Q: The target is Ubiquitin 3 binding protein But2 C-terminal domain-containing protein, from Sphaerobolus stellatus.

Target sequence: MHFQLSTILSLSILAVSTMASPQFLPGPGVTLSFADGTTEHFPFDTCIPSAEDGLGSTVTFATFSEAVICTLFNQADCDGTVSVPVPFPPIVPVPNPFVAGFIVNSATCSSV

Starting antibody Fv, numbered sequentially along each chain: VH: EVQLVESGGGLVQPGGSLRLSCAASGFTLNDYAIHWVRQAPGKGLEWVASIDPGDGDTYYADSVKGRFTISADTSKNTAYLQMNSLRAEDTAVYYCARDGLPTPFSKIIYFRYWGQGTLVTVSS VL: DIQMTQSPSSLSASVGDRVTITCRASQSIYNYLAWYQQKPGKAPKLLIYSASKRMSGVPSRFSGSRSGTDFTLTISSLQPEDFATYYCQQGYRGLATITFGQGTKVEIK

In silico complex, binder last:
Amino acid sequence: MHFQLSTILSLSILAVSTMASPQFLPGPGVTLSFADGTTEHFPFDTCIPSAEDGLGSTVTFATFSEAVICTLFNQADCDGTVSVPVPFPPIVPVPNPFVAGFIVNSATCSSV
Amino acid sequence: EVQLVESGGGLVQPGGSLRLSCAASGFTLNDYAIHWVRQAPGKGLEWVASIDPGDGDTYYADSVKGRFTISADTSKNTAYLQMNSLRAEDTAVYYCARDGLPTPFSKIIYFRYWGQGTLVTVSS
Amino acid sequence: DIQMTQSPSSLSASVGDRVTITCRASQSIYNYLAWYQQKPGKAPKLLIYSASKRMSGVPSRFSGSRSGTDFTLTISSLQPEDFATYYCQQGYRGLATITFGQGTKVEIK
């Protein structure tokens, strides 16, 4: 018996288990999934804060309850250098959406 | 860092004209909406006019439509309020303020940064 | 046009009191409401936006809430620096107008 069942099963289960289900979103807004396995929810039209190391370094995925346009900032509190608007689709988890030509320290998203 | 400095206030007779300036620093004017808000002596706050970045769409309170014009000069990082046909009830401190989030895509307008105001007195 | 009815127009309170100020919008503005503090001779200062989001540096004793078209600013334990006039402001960009409440003056009892 020389099956790779455990490898296939482990990869399949892990991939499914690590993708957060959008059906558990707390309401309209953005849900961030962090590298430490925690999540946090932010309403649209609010400023998403960074912890200490920037959003791009700590966020693994984001899920948007609706189609959005986001703006990214190099400073806290949605200040400083402003990115071009970036669209994202609803529901589908988006890997690390906080990537710009600078370290992203805050962001805001609005539904389309 | 972010600063808004109003200038151009003063005493003017009824029917006269005045142009206010709002010099912005610490941010790019064309990324955010700019607003004028006034406060008559001893009274509350009244929104006057707004200008959106990019397309430059303008909005006015009914009390000033046809008399006031808001504009922006992105090369000078400065917004303006041209006030014509001034009336005694236009007497107020005029503040410029910046939107809290970049437009045009955010649905909320709130005034995160304010200047210190410039006084306009319309009196015979 | 949207009317913002703010109450009370004034109130007297002591340090340590819980203070509640309300605004009612004449139609739905969702969460698109802000609260400002203004001291005599100064420009207004933003406290809260989006009905309940406190600005950085604003003390946690300030909170905002919404129930339908009714909005509330609460100061849980009034401090000496909190004696000021407070304004609500609707800011739904889709409405092309911006409206303030008439203000609430909070005075020392």

A: All structures and outcomes here are computed predictions, not measurements.

Q: The first trial pairs H:Leu101Thr, in the heavy chain's CDR-H3, with L:Tyr49His, in the light chain's framework. What happens?

A: The pair is predicted to diminish binding sharply. In the starting design, H:Leu101 rests against target Asp45, Cys78 and Thr108, while L:Tyr49 lies on target Thr46 and hydrogen-bonds to the Cys47 backbone. Smaller, more polar replacements may cover this patch poorly, but the variant has no reliable pose to inspect. The starting design remains the template for further mutations.

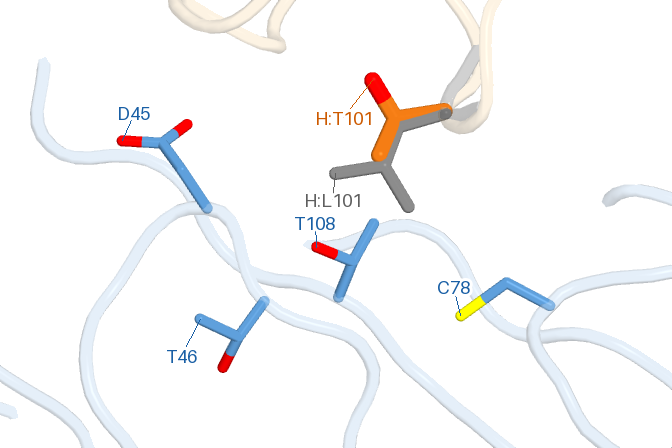
H:Leu101Thr overlaid on the template's pose, with the old side chain gray, the new one orange, and target Asp45, Thr46, Cys78 and Thr108 blue. The close-ups each come from a single predicted structure, whose polar contacts are dashed; the description keeps to bonds found in a majority of the models.

Q: What about H:Arg112Asn and H:Tyr113Lys, at the end of CDR-H3?

A: They are computed to be unfavorable. Arginine forms salt bridges with target Asp77 and Asp79, and tyrosine hydrogen-bonds to Asp79. Asparagine makes no lasting contact, lysine only grazes Asp79, and L:Ser56 loses its hydrogen bond to target Asp77. Moving the positive charge along by one residue apparently fails to compensate.

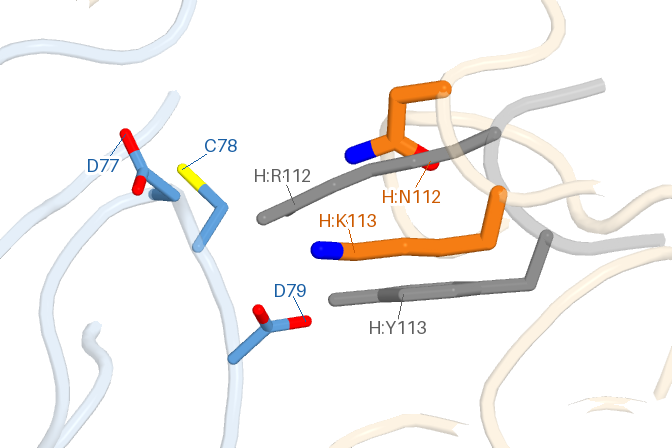
H:Arg112Asn and H:Tyr113Lys beside target Asp77, Cys78 and Asp79.

Q: And H:Gly100Leu, H:Phe105Ala and H:Ser106Leu, in the same loop?

A: This variant is far less likely to bind, by the model, and cannot be placed with confidence. In the template, H:Phe105 contacts target Ile69 and Pro85, H:Ser106 brushes the target, and H:Gly100 has no stable contact. Lost hydrophobic packing or added bulk could each be responsible.

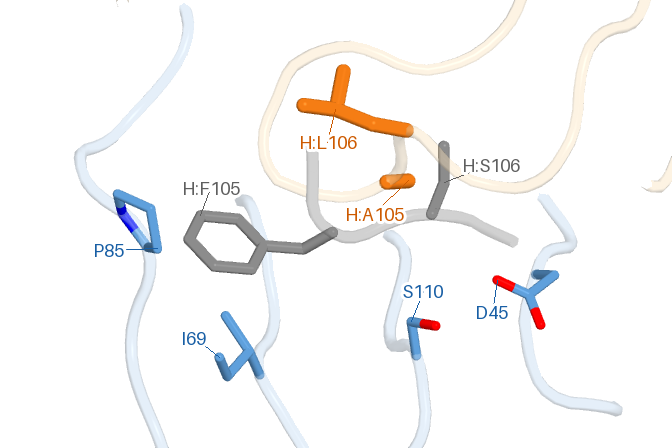
H:Phe105Ala and H:Ser106Leu on the template's pose, with target Asp45, Ile69, Pro85 and Ser110.

Q: How do H:Arg98Asn, H:Leu101Phe and H:Arg112Val fare, also in CDR-H3?

A: They are predicted to be strongly deleterious. They remove both arginines that pair with target Asp79 and enlarge the side chain against target Asp45, Cys78 and Thr108. Lost charge complementarity is a plausible cause, though no dependable complex emerges to confirm it.

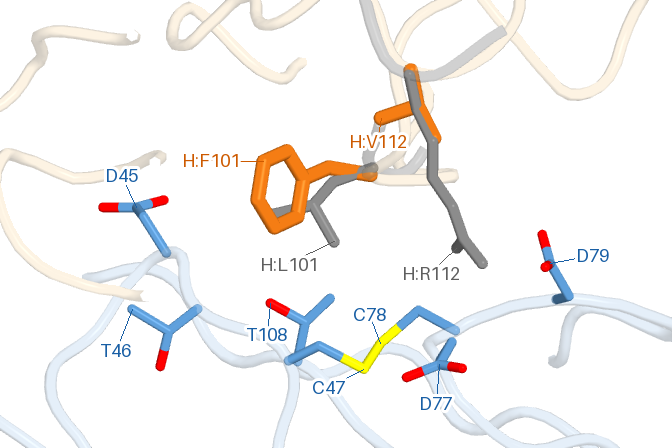
H:Leu101Phe and H:Arg112Val on the template's pose, near target Asp45, Asp77, Cys78, Asp79 and Thr108.

Q: What do H:Pro104Thr and H:Phe105Thr do in the middle of CDR-H3?

A: They are predicted to boost binding, and the variant becomes the template. H:Phe105 meets target Ile69 and Pro85, with a backbone hydrogen bond to Ser110. H:Thr105 instead nestles against target Ile69, Cys70 and Thr71 and hydrogen-bonds to Thr71. H:Thr104 touches lightly where proline has no regular contact. A compact, hydroxyl-bearing residue seems to suit this strand, although removing proline may also let the loop settle differently.

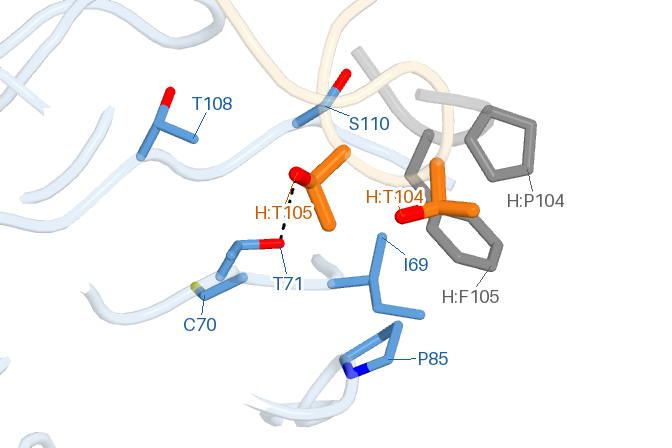
H:Phe105Thr and H:Pro104Thr with target Ile69, Cys70, Thr71, Pro85 and Ser110.

Q: What follows from H:Thr28Asn and H:Asn30Ser in CDR-H1, plus H:Pro53Ala in CDR-H2?

A: The combination is predicted to be beneficial, and all three enter the template. None of these positions consistently contacts the target before or after, and L:Tyr32 loses its hydrogen bond and packing with target Asp45. The contacts do not explain the gain.

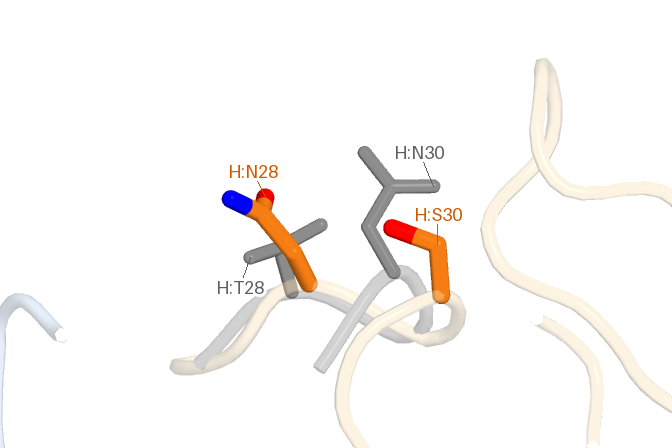
H:Thr28Asn and H:Asn30Ser, with no target residue close enough to draw.

Q: What of H:Ser106Ala and H:Tyr113Leu in CDR-H3, with the framework mutation L:Tyr49Lys?

A: The set is predicted to be severely damaging and yields no trustworthy pose. H:Ser106 only skims the target, but the template's H:Tyr113 hydrogen-bonds to target Asp79, and L:Tyr49 engages target Thr46 and Cys47. Losing the tyrosines, which each combine a flat packing surface with a hydroxyl, may be the main cost.

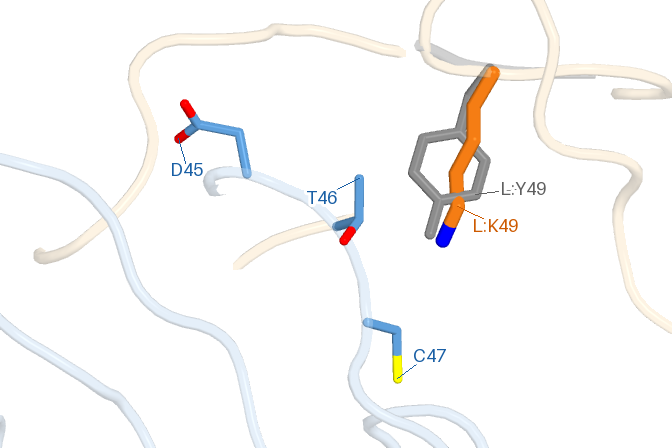
L:Tyr49Lys on the template's pose, beside target Asp45, Thr46 and Cys47.

Q: And H:Gly100Lys alone, in CDR-H3?

A: It is computed to be highly unfavorable. Glycine has no persistent target contact to lose, yet with lysine the binder's placement becomes uncertain. Despite the acidic target surface nearby, there may be no room for a long side chain, or the loop may need glycine's unusual backbone freedom.

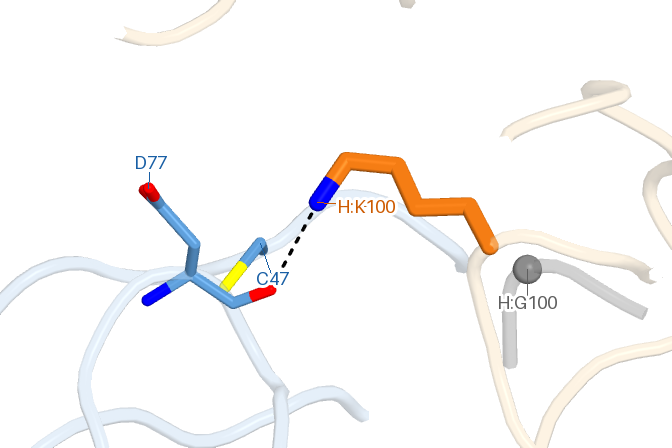
H:Gly100Lys near target Cys47 and Asp77.

Q: How does the template respond to H:Leu101Phe and H:Arg112Lys, with L:Arg54Leu in CDR-L2?

A: The variant is less likely to bind, by the model, and is set aside. H:Phe101 adds target Thr46 and Cys47 to leucine's contacts, H:Lys112 keeps arginine's interactions, and L:Leu54, like the arginine it replaces, holds no contact. L:Tyr32 and L:Ser50 pick up contacts with target Asp45, while L:Lys53 loses its packing against target Pro43 and Thr46. The ring may shift the neighboring light chain, so touching more residues need not mean fitting better.

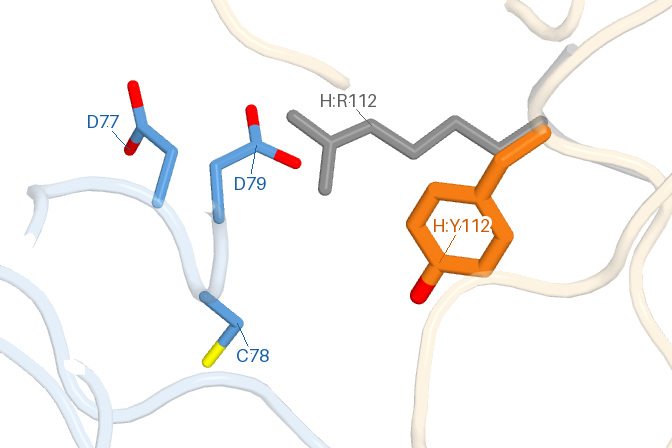
H:Arg112Tyr, from a separate trial described next, on the template's pose near target Asp77, Cys78 and Asp79.

Q: What about the trial just preceding that one, on the same template, with H:Ser106Asp, H:Arg112Tyr and L:Tyr49Leu?

A: It is predicted to diminish binding greatly, and no convincing complex forms. H:Arg112 supplies a salt bridge to target Asp79 that tyrosine cannot, and leucine lacks the hydroxyl of L:Tyr49, which hydrogen-bonds to target Cys47. H:Asp106 might also repel target Asp45. The three effects cannot be separated, but the variant carrying H:Leu101Phe and H:Arg112Lys, which preserves both that salt bridge and L:Tyr49, suffers less.

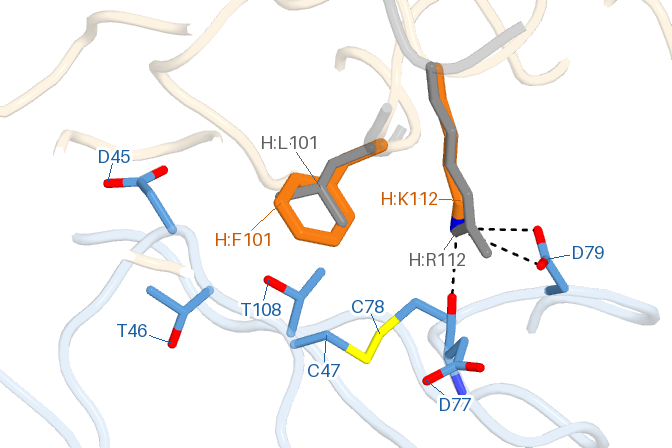
H:Leu101Phe and H:Arg112Lys with target Asp45, Thr46, Cys47, Asp77 and Asp79.

Q: What does H:Arg112Lys do by itself?

A: It is predicted to be advantageous and joins the template. Like arginine, lysine hydrogen-bonds to the target Asp77 backbone and forms a salt bridge with Asp79. H:Arg98 also regains a salt bridge to target Asp79, and H:Leu101 reaches target Thr46. The smaller charged group may let its neighbors settle closer. This points to H:Leu101Phe, L:Arg54Leu or both as the liability in the earlier combination.

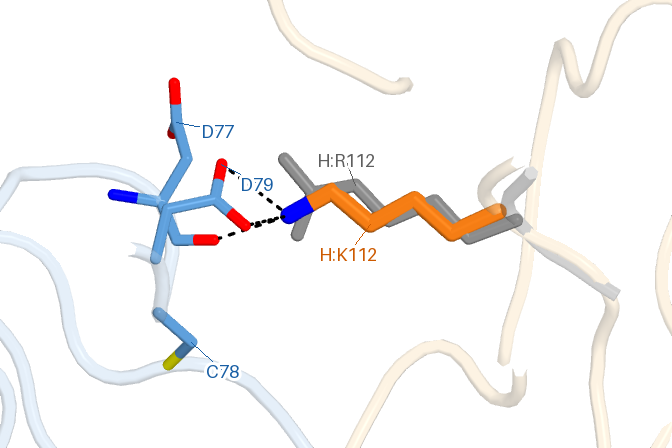
H:Arg112Lys beside target Asp77, Cys78 and Asp79.

Q: And L:Ser56His, in CDR-L2?

A: It is predicted to be neutral, so the template keeps serine. Either side chain makes only glancing contact with target Asp77, suggesting that this position now contributes little.

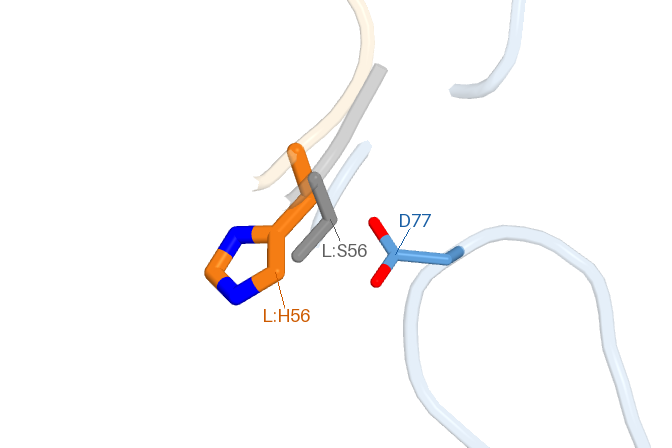
L:Ser56His beside target Asp77.

Q: What happens with H:Thr105His and the reversion H:Lys112Arg?

A: Together they are predicted to be strongly deleterious, leaving no reliable pose. Arginine engages target Asp77 and Asp79 in earlier templates much as lysine does, so histidine is the likelier main cause. Its ring may not fit where threonine sits against target Ile69, Cys70 and Thr71.

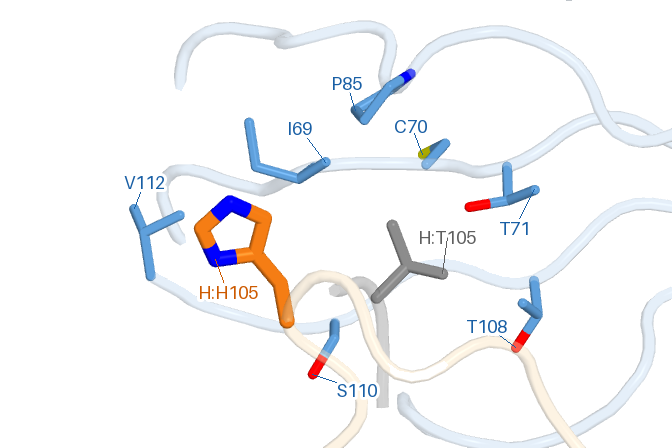
H:Thr105His on the template's pose, with target Ile69, Cys70, Thr71, Pro85 and Ser110.

Q: How about the reversions H:Thr104Pro and H:Thr105Phe with H:Tyr110Asp, all in CDR-H3?

A: They are computed to be very unfavorable. Phenylalanine resumes its contacts with target Ile69, Pro85 and Ser110, giving up threonine's hydrogen bond to Thr71. H:Pro102 also loses target Thr71, and H:Pro104 lacks threonine's faint contacts. This supports a role for that strand, although H:Tyr110Asp, without a regular target contact before or after, could contribute indirectly.

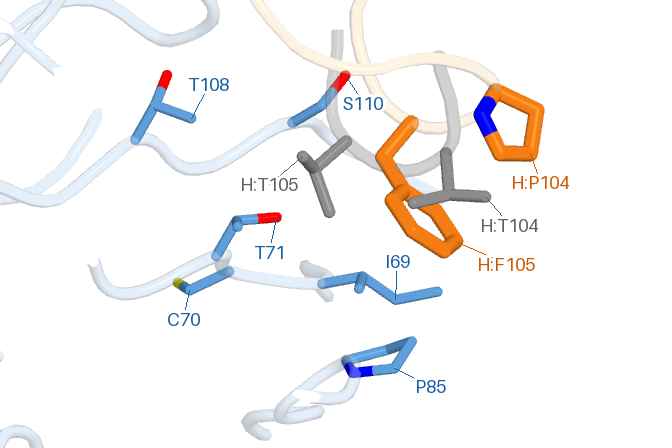
H:Thr105Phe and H:Thr104Pro with target Ile69, Cys70, Thr71, Pro85 and Ser110.

Q: What about H:Asn28Thr in CDR-H1, with H:Thr104Lys and H:Ile108Leu in CDR-H3?

A: This variant is much less likely to bind, by the model. H:Lys104 gains packing against target Pro85, but H:Leu108 only brushes target Asp45, where isoleucine sits firmly. The CDR-H1 position stays out of contact. Altered branching at H:Leu108 may matter, though these modest changes do not fully explain so large a drop.

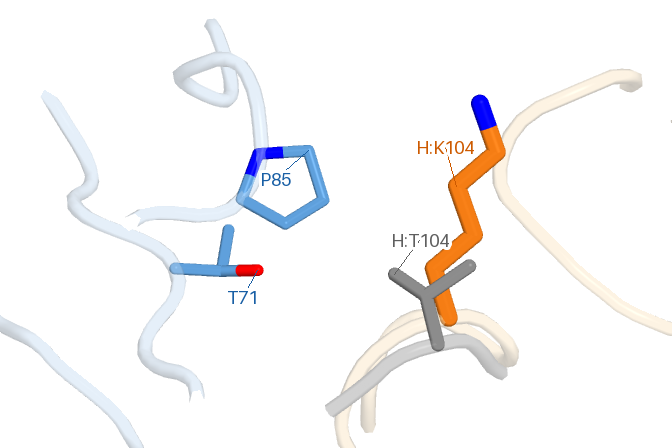
H:Thr104Lys near target Thr71 and Pro85.

Q: And H:Thr105Met with H:Ile108His?

A: The pair is predicted to be damaging. Methionine behaves like phenylalanine, contacting target Ile69 and Pro85 and hydrogen-bonding through its backbone to Ser110. Threonine's hydrogen bond to target Thr71 disappears, as does the packing of H:Pro102 there, and H:His108 scarcely reaches target Asp45. Either mutation could account for the decline.

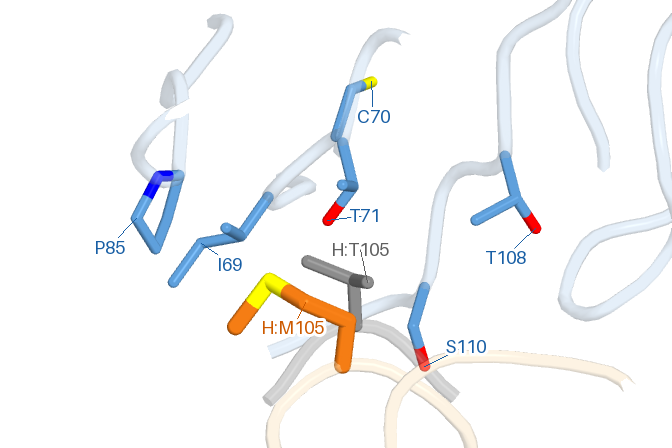
H:Thr105Met with target Ile69, Cys70, Thr71, Pro85 and Ser110.

Q: Which design comes out best overall?

A: The template carrying H:Thr28Asn, H:Asn30Ser, H:Pro53Ala, H:Pro104Thr, H:Phe105Thr and H:Arg112Lys. It has a confidently predicted interface and is far more likely to bind than the starting design, by the model.

Its sequence: VH: EVQLVESGGGLVQPGGSLRLSCAASGFNLSDYAIHWVRQAPGKGLEWVASIDAGDGDTYYADSVKGRFTISADTSKNTAYLQMNSLRAEDTAVYYCARDGLPTTTSKIIYFKYWGQGTLVTVSS VL: DIQMTQSPSSLSASVGDRVTITCRASQSIYNYLAWYQQKPGKAPKLLIYSASKRMSGVPSRFSGSRSGTDFTLTISSLQPEDFATYYCQQGYRGLATITFGQGTKVEIK

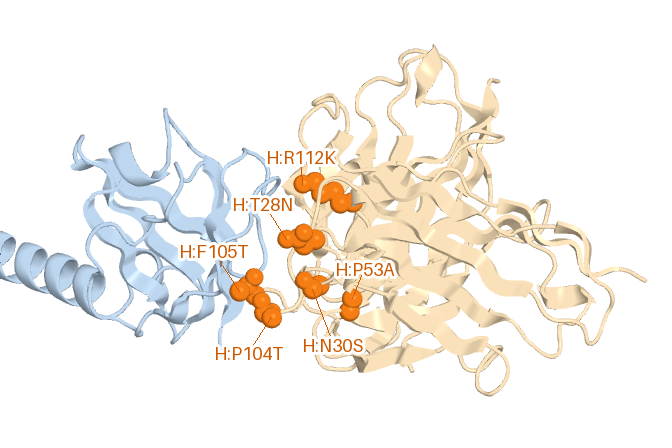
The whole final complex, with the target pale blue, the binder pale orange, and side chains that differ from the start as orange spheres.

Q: What does this target want from a binder?

A: The predictions favor an interface led by CDR-H3. At the target's acidic Asp77 and Asp79, they favor positive charges from H:Arg98 and H:Lys112, with a hydrogen bond from H:Tyr113. Along the target strand from Ile69 to Thr71, they favor small, polar H:Thr105, introduced together with H:Thr104, and packing from H:Pro102. Around target Asp45 to Cys47, they favor aliphatic H:Leu101 and H:Ile108 and aromatic L:Tyr49. H:Lys107 links target Asp45 and Ser111, though no trial varies it.

They disfavor long side chains in place of H:Gly100 or H:Thr105, removing the charges facing target Asp79, and replacing H:Tyr113 or L:Tyr49. Most of these preferences are inferred from combined mutations. Those for H:Lys112 over arginine and H:Gly100 over lysine rest on single changes.